# Nanobody designs against a Xanthomonadales peptidase M15C domain

The target was the peptidase M15C domain-containing protein of a Xanthomonadales bacterium.

Target sequence: MTLRQKQSKFASMTALLIQVAYEQGYEMTIGDVWARSGHIRGSFHYKKLAIDLNLFKNGKYLKGTKAHELLGLFWESIGGTWGGRWQDGNHYSYGE

Starting nanobody, numbered sequentially: EVQLVESGGGLVQAGGSLRLSCVASGITSSSVDEAWYRQPPGNERDWVATIFLGRPHYADSVKGRFTVSRDNAKNTLYLQMNSLEPEDTATYYCWDIQRRIWGQGTLVTVSS

The two are predicted to dock like this:
């Protein structure tokens, strides 16, 4: 796939993740899309294929990797890379 | 301890249908999150469908043709594949999301 095709697939996967989160009673805000993916992850080709998501339930901000685990597992099940495997639980990427 | 065994693969003509099963052993939970993946010959594994918290989700390439379901009493995940095309030829794997365990795979070949 070309880079643009990967970005389009990533956008589609992200839409699905957000829909699943809301179906489970969460709310979200979108954090950094590429600033957090700068050089930290060592991403080789797909640094713009990542998003940070802030998670809320019952109006309360949920901190930490554990809070994201359910959604992280879903993200992995559809082929994504979830940052919770290295203590970066709000990070969701494709390819990296 | 937990094992996943896929079955139901075989040779089918284009336009045909096939139903795959994935039986899980060693699981006592009535609610299990599982996925189907496929690996075409010489290619990487691609996501096909997922049951997550009781809801099905599909890759764009199979949406409308494939249906994923689960019988919790039998600990069996199903993939009903309709309107099969030659590009659906692959080894199909089930995957336990939480335990990160793959099955051994079942081969589906779609001929024209």
């Amino acid at each position: 796939m070309t880079l643009r095709q990967k970005q389009s697939k990533f956008a589609s996967m992200t839409a699905l993740l957000i829909q699943v989160a809301y179906e489970q009673g969460y709310e979200m805000t979108i954090g950094d899309v590429w600033a957090r993916s700068g050089h930290i992850r060592g991403s080789f080709h797909y640094k713009k294929l990542a998003i940070d998501l802030n998670l809320f339930k019952n109006g309360k901000y949920l901190k930490g990797t554990k809070a994201h685990e359910l959604l992280g597992l879903f993200w992995e099940s559809i082929g994504g890379t979830w940052g919770g495997r290295w203590q970066d639980g709000n990070h969701y990427s494709y390819g990296e | 301890e937990v094992q996943l065994v896929e079955s139901g693969g075989g040779l089918v003509q284009a336009g045909g249908s096939l139903r795959l099963s994935c039986v899980a052993s060693g699981i006592t939970s009535s609610s299990v999150d599982e996925a189907w993946y496929r690996q075409p010959p010489g290619n990487e594994r691609d996501w096909v469908a997922t049951i997550f918290l009781g809801r099905p989700h599909y890759a764009d390439s199979v949406k409308g043709r494939f249906t994923v379901s689960r019988d919790n009493a039998k600990n069996t995940l199903y993939l009903q594949m309709n309107s099969l095309e030659p590009e659906d030829t692959a080894t199909y794997y089930c995957w336990d999301i939480q335990r990160r365990i793959w099955g051994q795979g079942t081969l589906v070949t779609v001929s024209s």

All structures and effects on binding below are a prediction model's presumably sensible estimates, and none was measured.

## F52R+L53D

F52R+L53D was predicted to weaken binding greatly relative to the starting design. In the binder's CDR2, Phe52 had rested against target Val20, Leu70 and Phe74, and Leu53 against target Gln24 and Leu70. The new design could not be placed reliably, probably because charges are costly to bury against such a nonpolar surface.

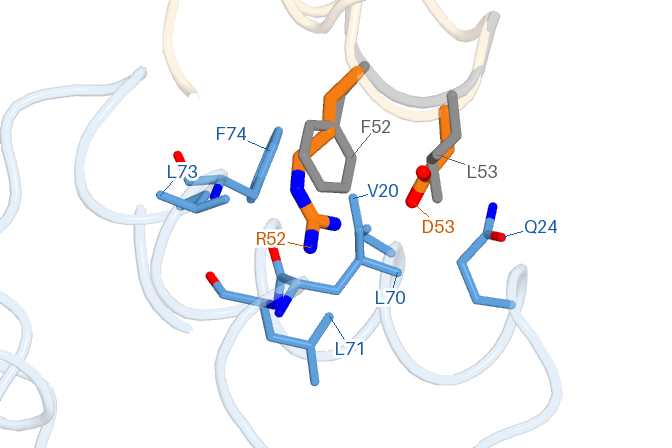
F52R+L53D laid onto the earlier pose near target Val20, Leu70 and Phe74, with old side chains gray, new ones orange and target residues blue. Here and below, any dashes link polar atoms that lie close in one sampled model; only those that persist from model to model count as bonds in the text.

## F52I+I97R+R100M

F52I+I97R+R100M came out far behind the start in the prediction. In CDR3, Ile97 had covered target Leu73 and Ser77, while Arg100 lay against the similarly charged target Arg85. Methionine removed that repulsion, but arginine at 97 brought a long, charged side chain to a partly hydrophobic site. With no dependable pose, the changes could not be weighed separately.

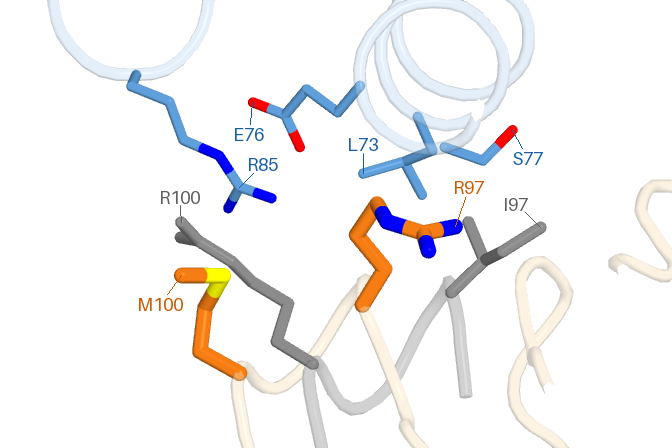
I97R and R100M near target Leu73, Glu76, Ser77 and Arg85.

## R55L+H57I+R100K

R55L+H57I+R100K was expected to reduce affinity. Binder Arg55 had formed a salt bridge with target Glu23, and binder His57 had touched target Leu16 and Phe74. Losing the ion pair and the ring may have mattered, although the model settled on no clear arrangement.

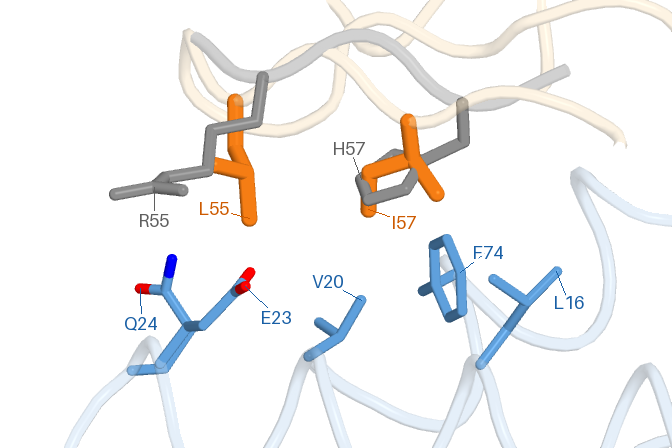
H57I and R55L near target Leu16, Glu23 and Phe74.

## F52Y+R55K+H57T

F52Y+R55K+H57T was predicted to destabilize the complex severely, leaving its geometry uncertain. Lysine kept the binder's charge at 55. However, tyrosine added a hydroxyl near target Val20, Leu70 and Phe74, and threonine offered less surface than histidine, so poorer hydrophobic packing was a plausible cause.

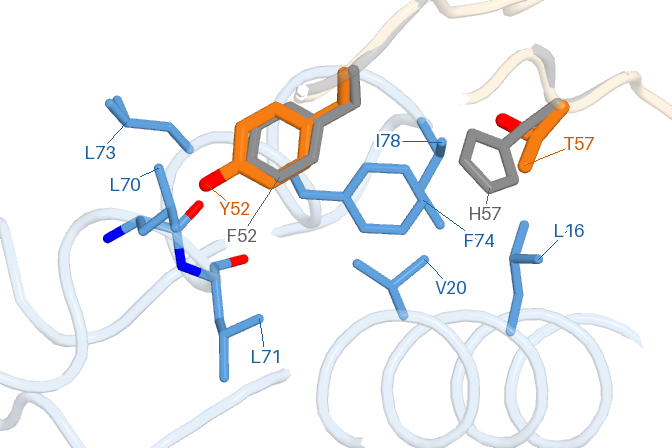
F52Y and H57T laid onto the earlier pose near target Leu16, Val20, Leu70 and Phe74.

## T50Y+L53I+R100L

T50Y+L53I+R100L was predicted to be strongly deleterious. Binder Thr50, in CDR2, had hydrogen-bonded to the backbone of target Ser77, a close approach that probably left little room for tyrosine. No trustworthy pose emerged to confirm this or to reveal the other changes' effects.

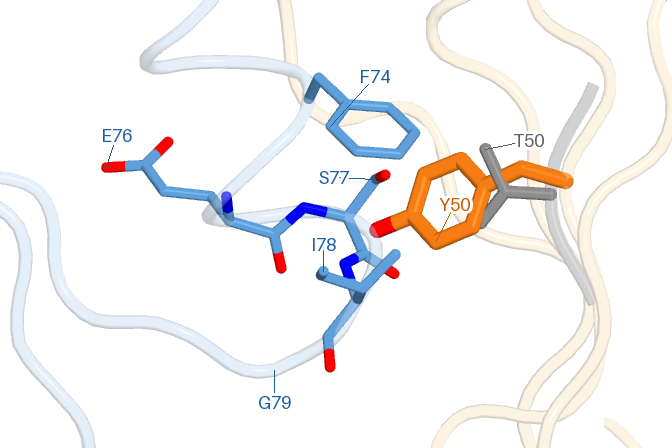
T50Y laid onto the earlier pose near target Phe74, Ser77 and Ile78.

## A35Y+T50H

With A35Y+T50H, expected affinity fell sharply. Binder Ala35, in CDR1, had only grazed target Ser77, whose backbone bonded to binder Thr50. Two rings in place of two small side chains may have crowded this spot, though the binding geometry remained unresolved.

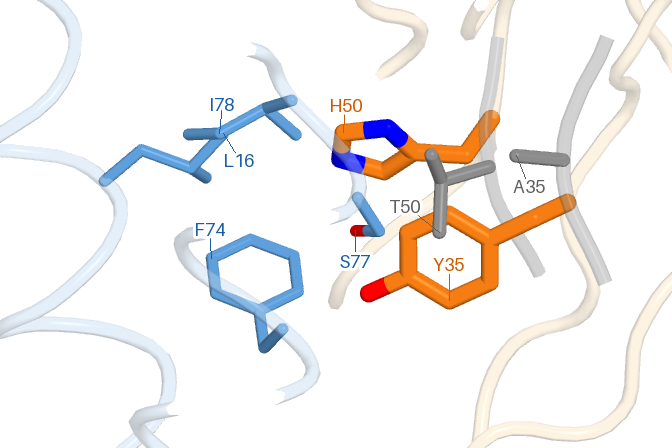
T50H and A35Y near target Phe74, Ser77 and Ile78.

## L53F+R55E+R100G

L53F+R55E+R100G fell far behind in the prediction and yielded no reliable complex. Reversing the binder's charge at 55 presumably turned attraction to target Glu23 into repulsion. The design also added bulk beside target Leu70 and removed the side chain that had met target Arg85.

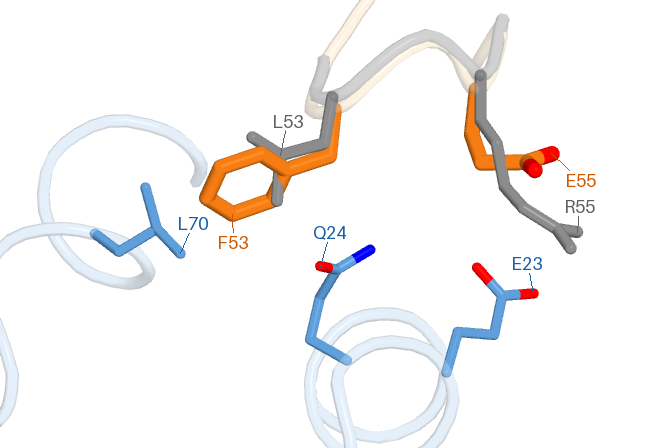
L53F and R55E laid onto the earlier pose near target Glu23, Gln24 and Leu70.

## L53I+Q98F+R100K

L53I+Q98F+R100K was predicted to be neutral, and the start remained the best design so far. Binder Ile53 kept the contact with target Leu70 but lost target Gln24, and Phe98, like the glutamine before it, only brushed target Leu73. Binder Lys100 no longer packed against target Arg85, though their charges stayed close, and binder His57 left target Leu16. These peripheral contacts appeared fairly tolerant.

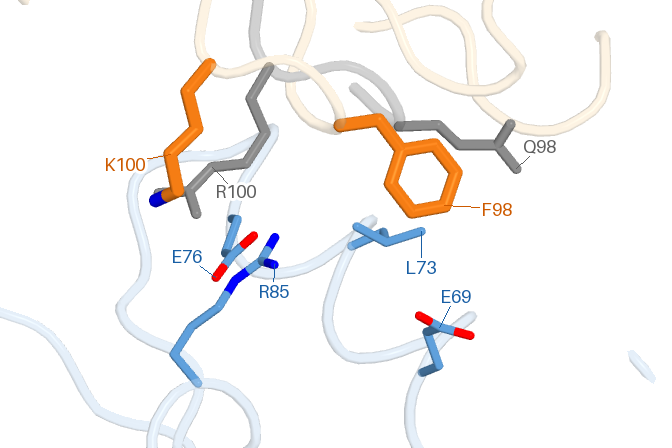
R100K and Q98F near target Leu73, Glu76 and Arg85.

## L53F+R55Y+R100Q

L53F+R55Y+R100Q was expected to reduce affinity drastically, and the model could not position it with confidence. Glutamine removed the charge opposing target Arg85, but tyrosine could not form the salt bridge to target Glu23. Both designs with binder Phe53 had now fared badly, yet both also lacked Arg55 and Arg100, so the cause was ambiguous.

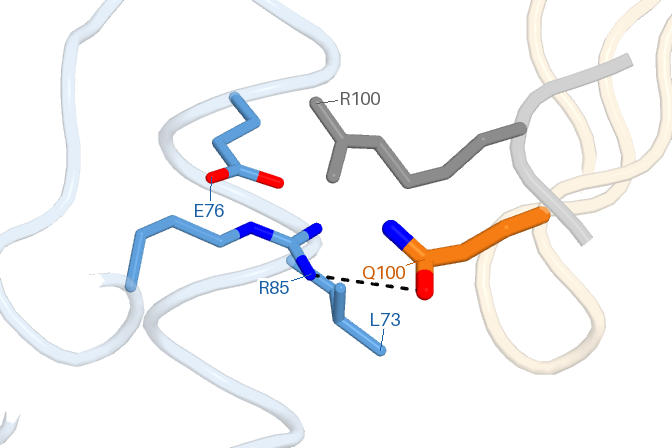
R100Q near target Leu73, Glu76 and Arg85.

## R55K+I97V+Q98H

R55K+I97V+Q98H was predicted to strengthen binding greatly and became the best design so far. Binder Lys55 preserved the salt bridge to target Glu23, the smaller Val97 still met target Leu73 and Ser77, and His98 only skimmed target Leu73. Binder His57 lost its contact with target Leu16. These similar contacts did not explain so large a gain. All three changes were carried forward.

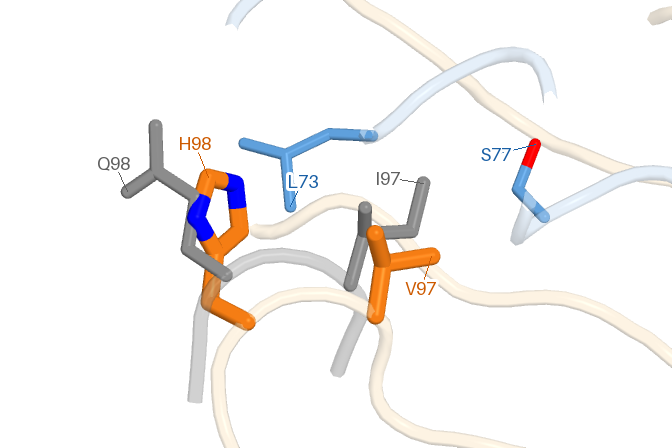
I97V and Q98H near target Leu73 and Ser77.

## F52E+R100Y

F52E+R100Y was predicted to be highly deleterious, with no credible pose. In the best design so far, binder Phe52 lay against target Leu70, Leu73 and Phe74, and binder Arg100 paired with target Glu76 despite the nearby target Arg85. The changes probably put an acid on a hydrophobic patch while sacrificing a salt bridge.

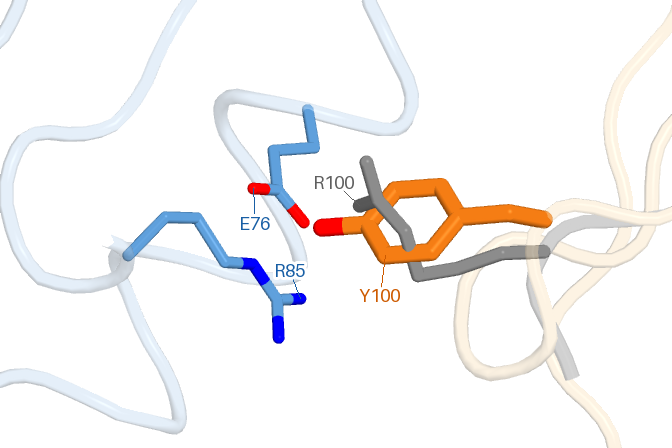
R100Y laid onto the earlier pose near target Glu76 and Arg85.

## T50S+F52I

T50S+F52I was expected to enhance affinity, and both changes were kept in the new best design so far. The pose shifted. Binder Ser50 hydrogen-bonded to target Ser77 itself instead of its backbone, and Ile52 added that residue to its contacts with target Leu70, Leu73 and Phe74.

In the binder's framework, Tyr37 gained packing on target Ser77 and Ile78, and Trp47 on target Phe74. They lost backbone hydrogen bonds to target Glu76 and Ser77, respectively, and Tyr37 stopped packing on target Gly79. The smaller pair may have let the surfaces fit more snugly. Ile52's earlier poor showing thus probably reflected the changes accompanying it.

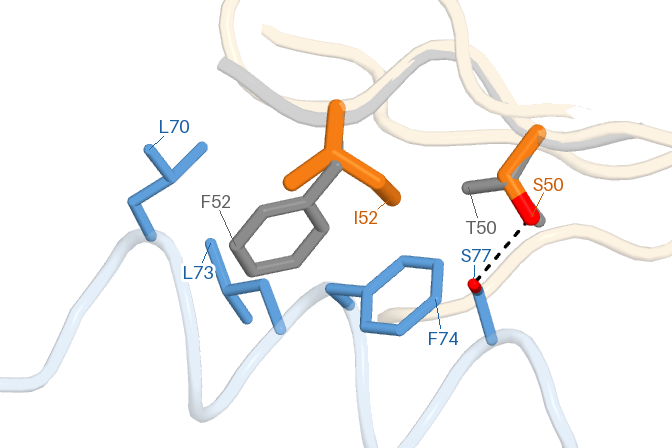
F52I and T50S near target Leu70, Leu73, Phe74 and Ser77, with the old binder laid onto the new pose.

## W95Q+V97R

W95Q+V97R was predicted to weaken binding markedly, and its pose was uncertain. Binder Trp95 had made only glancing contact with target Glu76 and Ser77, whereas Val97 sat against both. Arginine may have been too large there, and losing tryptophan may have disturbed the base of CDR3.

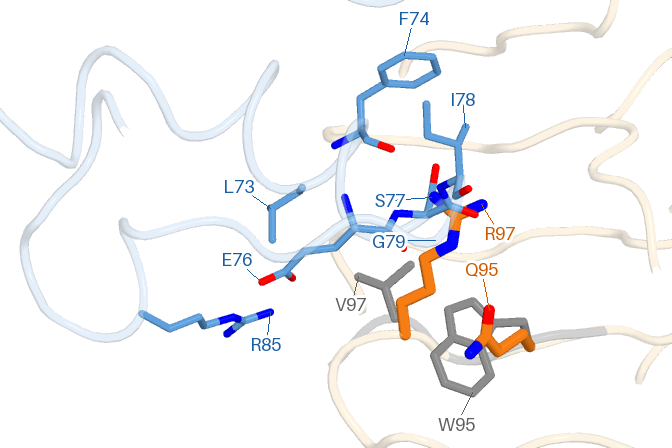
V97R and W95Q laid onto the earlier pose near target Glu76, Ser77 and Arg85.

## S50T+I52F+K55L

S50T+I52F+K55L came out behind the best design so far in the prediction. Restoring binder Thr50 and Phe52 accompanied another shift, which recovered backbone hydrogen bonds to target Ser77 and Glu76 but undid the framework's added packing on target Phe74, Ser77 and Ile78. Binder Lys55 had by now been hydrogen-bonding to target Gln24 and lying against target Leu70, while leucine scarcely reached target Glu23. Either loss could have outweighed the gains.

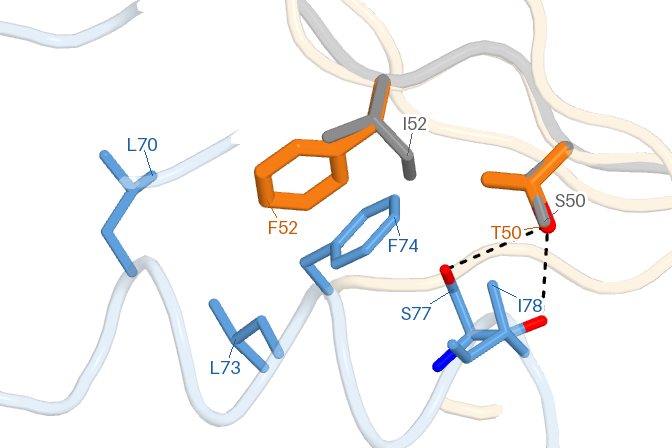
I52F and S50T near target Leu70, Phe74, Ser77 and Ile78, with the old binder laid onto the new pose.

## K55M+H57M+V97R

K55M+H57M+V97R was predicted to destabilize the complex substantially. Binder Met55 kept target Leu70 but lost the hydrogen bond to target Gln24, while Met57 extended its reach from target Phe74 to Val20 and Leu70. Binder Arg97 formed a salt bridge with target Glu76 but approached the positive target Arg85.

Binder Tyr37 lost its packing on target Ser77 and Ile78 and its bond to the backbone of target Gly79. New polar contacts from binder Asp60 and Lys63 apparently did not compensate. All three designs containing Arg97 had fared badly, suggesting a poor fit, though it was never tested alone.

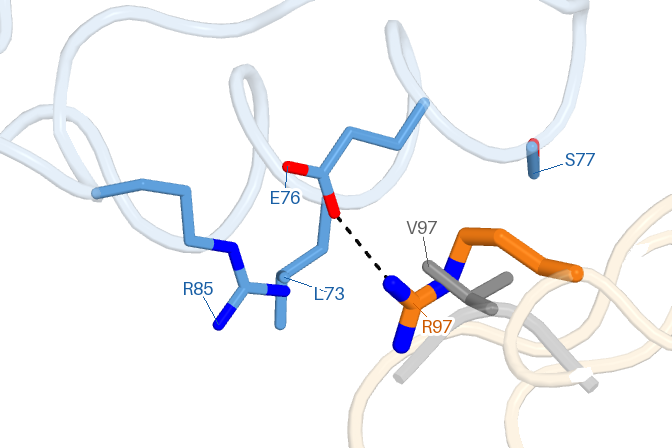
V97R near target Leu73, Glu76, Ser77 and Arg85.

## S31N+L53M+H57F

S31N+L53M+H57F was predicted to be beneficial and became the best design so far, with all three changes retained. Binder position 31 made no lasting target contact before or after, and Met53 met the same target residues as leucine: Glu69, Leu70 and Leu73. Where His57 had touched only target Phe74, Phe57 also reached target Val20, Gln24 and Leu70. This broader, largely nonpolar coverage was a plausible but unisolated source of the gain, which came although binder Tyr37 lost its packing on target Ser77.

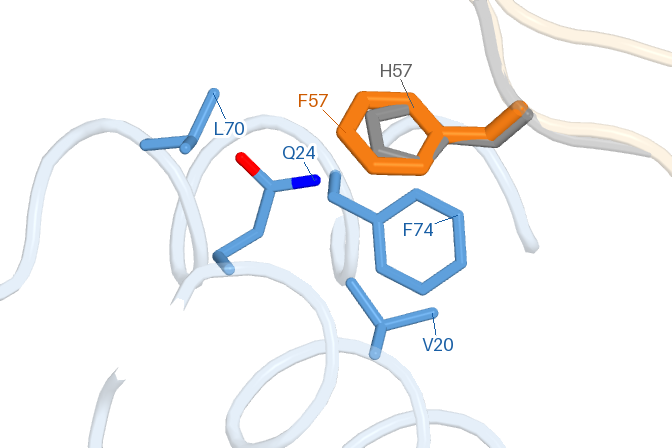
H57F near target Val20, Gln24, Leu70 and Phe74.

## A35G+I52L+V97F

A35G+I52L+V97F was expected to reduce affinity considerably. The pose moved, and binder Gly35 lost alanine's light contact with target Ser77. Binder Leu52 gained a backbone hydrogen bond to target Gln24 but left target Leu73 and Ser77, while Phe97 spread over target Leu73, Phe74 and Ser77. Binder Tyr37 still bonded to target Ser77, but lost both backbone hydrogen bonds and its contact with target Ile78. The bulkier Phe97 may have pushed the framework out of position.

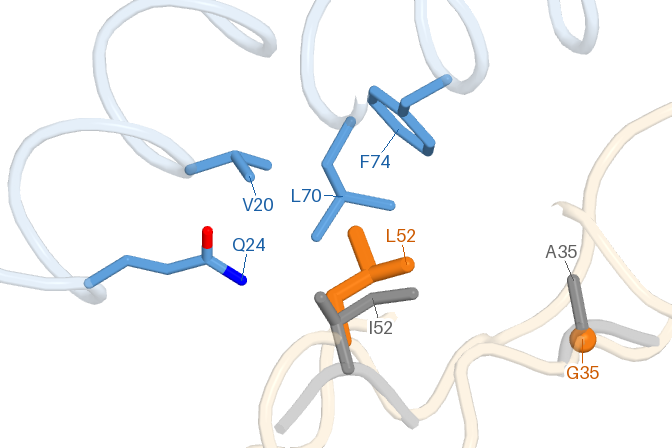
I52L and A35G near target Gln24, Leu70 and Phe74, with the old binder laid onto the new pose.

## What the target wants from a binder

The best design overall combined R55K+I97V+Q98H, T50S+F52I and S31N+L53M+H57F. It came out far ahead of the start in the prediction, with a confidently modelled interface.

Final sequence: EVQLVESGGGLVQAGGSLRLSCVASGITSSNVDEAWYRQPPGNERDWVASIIMGKPFYADSVKGRFTVSRDNAKNTLYLQMNSLEPEDTATYYCWDVHRRIWGQGTLVTVSS

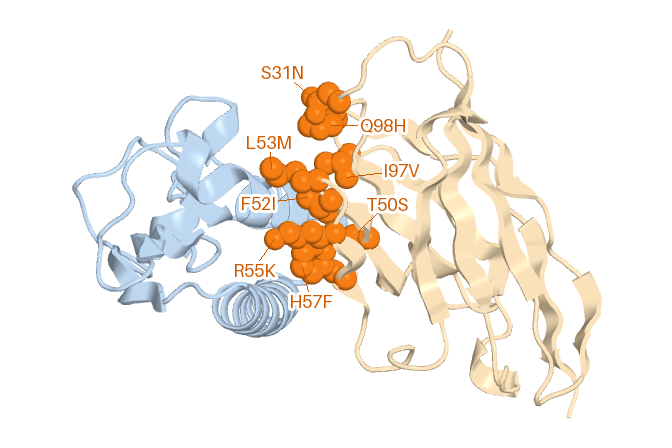
The final complex, with the target pale blue, the binder pale orange and side chains that differ from the start as orange spheres.

The predictions favored nonpolar coverage of the target's helical patch of Val20, Leu70, Leu73 and Phe74, supplied by binder Ile52, Met53 and Phe57. Around target Ser77 they favored small binder side chains: Ala35, Val97 and a hydrogen-bonding Ser50. In the framework, Tyr37 bonded to the backbone of target Ser77 and Gly79, and Trp47 lay against target Leu16, Phe74 and Ile78. At the edges, polar binder residues suited the site, with Lys55 bonding to target Gln24 and His98 to target Arg85.

The predictions disfavored designs with charges at binder positions 52 or 53, rings at 35 or 50, arginine or phenylalanine at 97, or no positive charge at 55. Because changes always came in groups, these preferences remain inferences.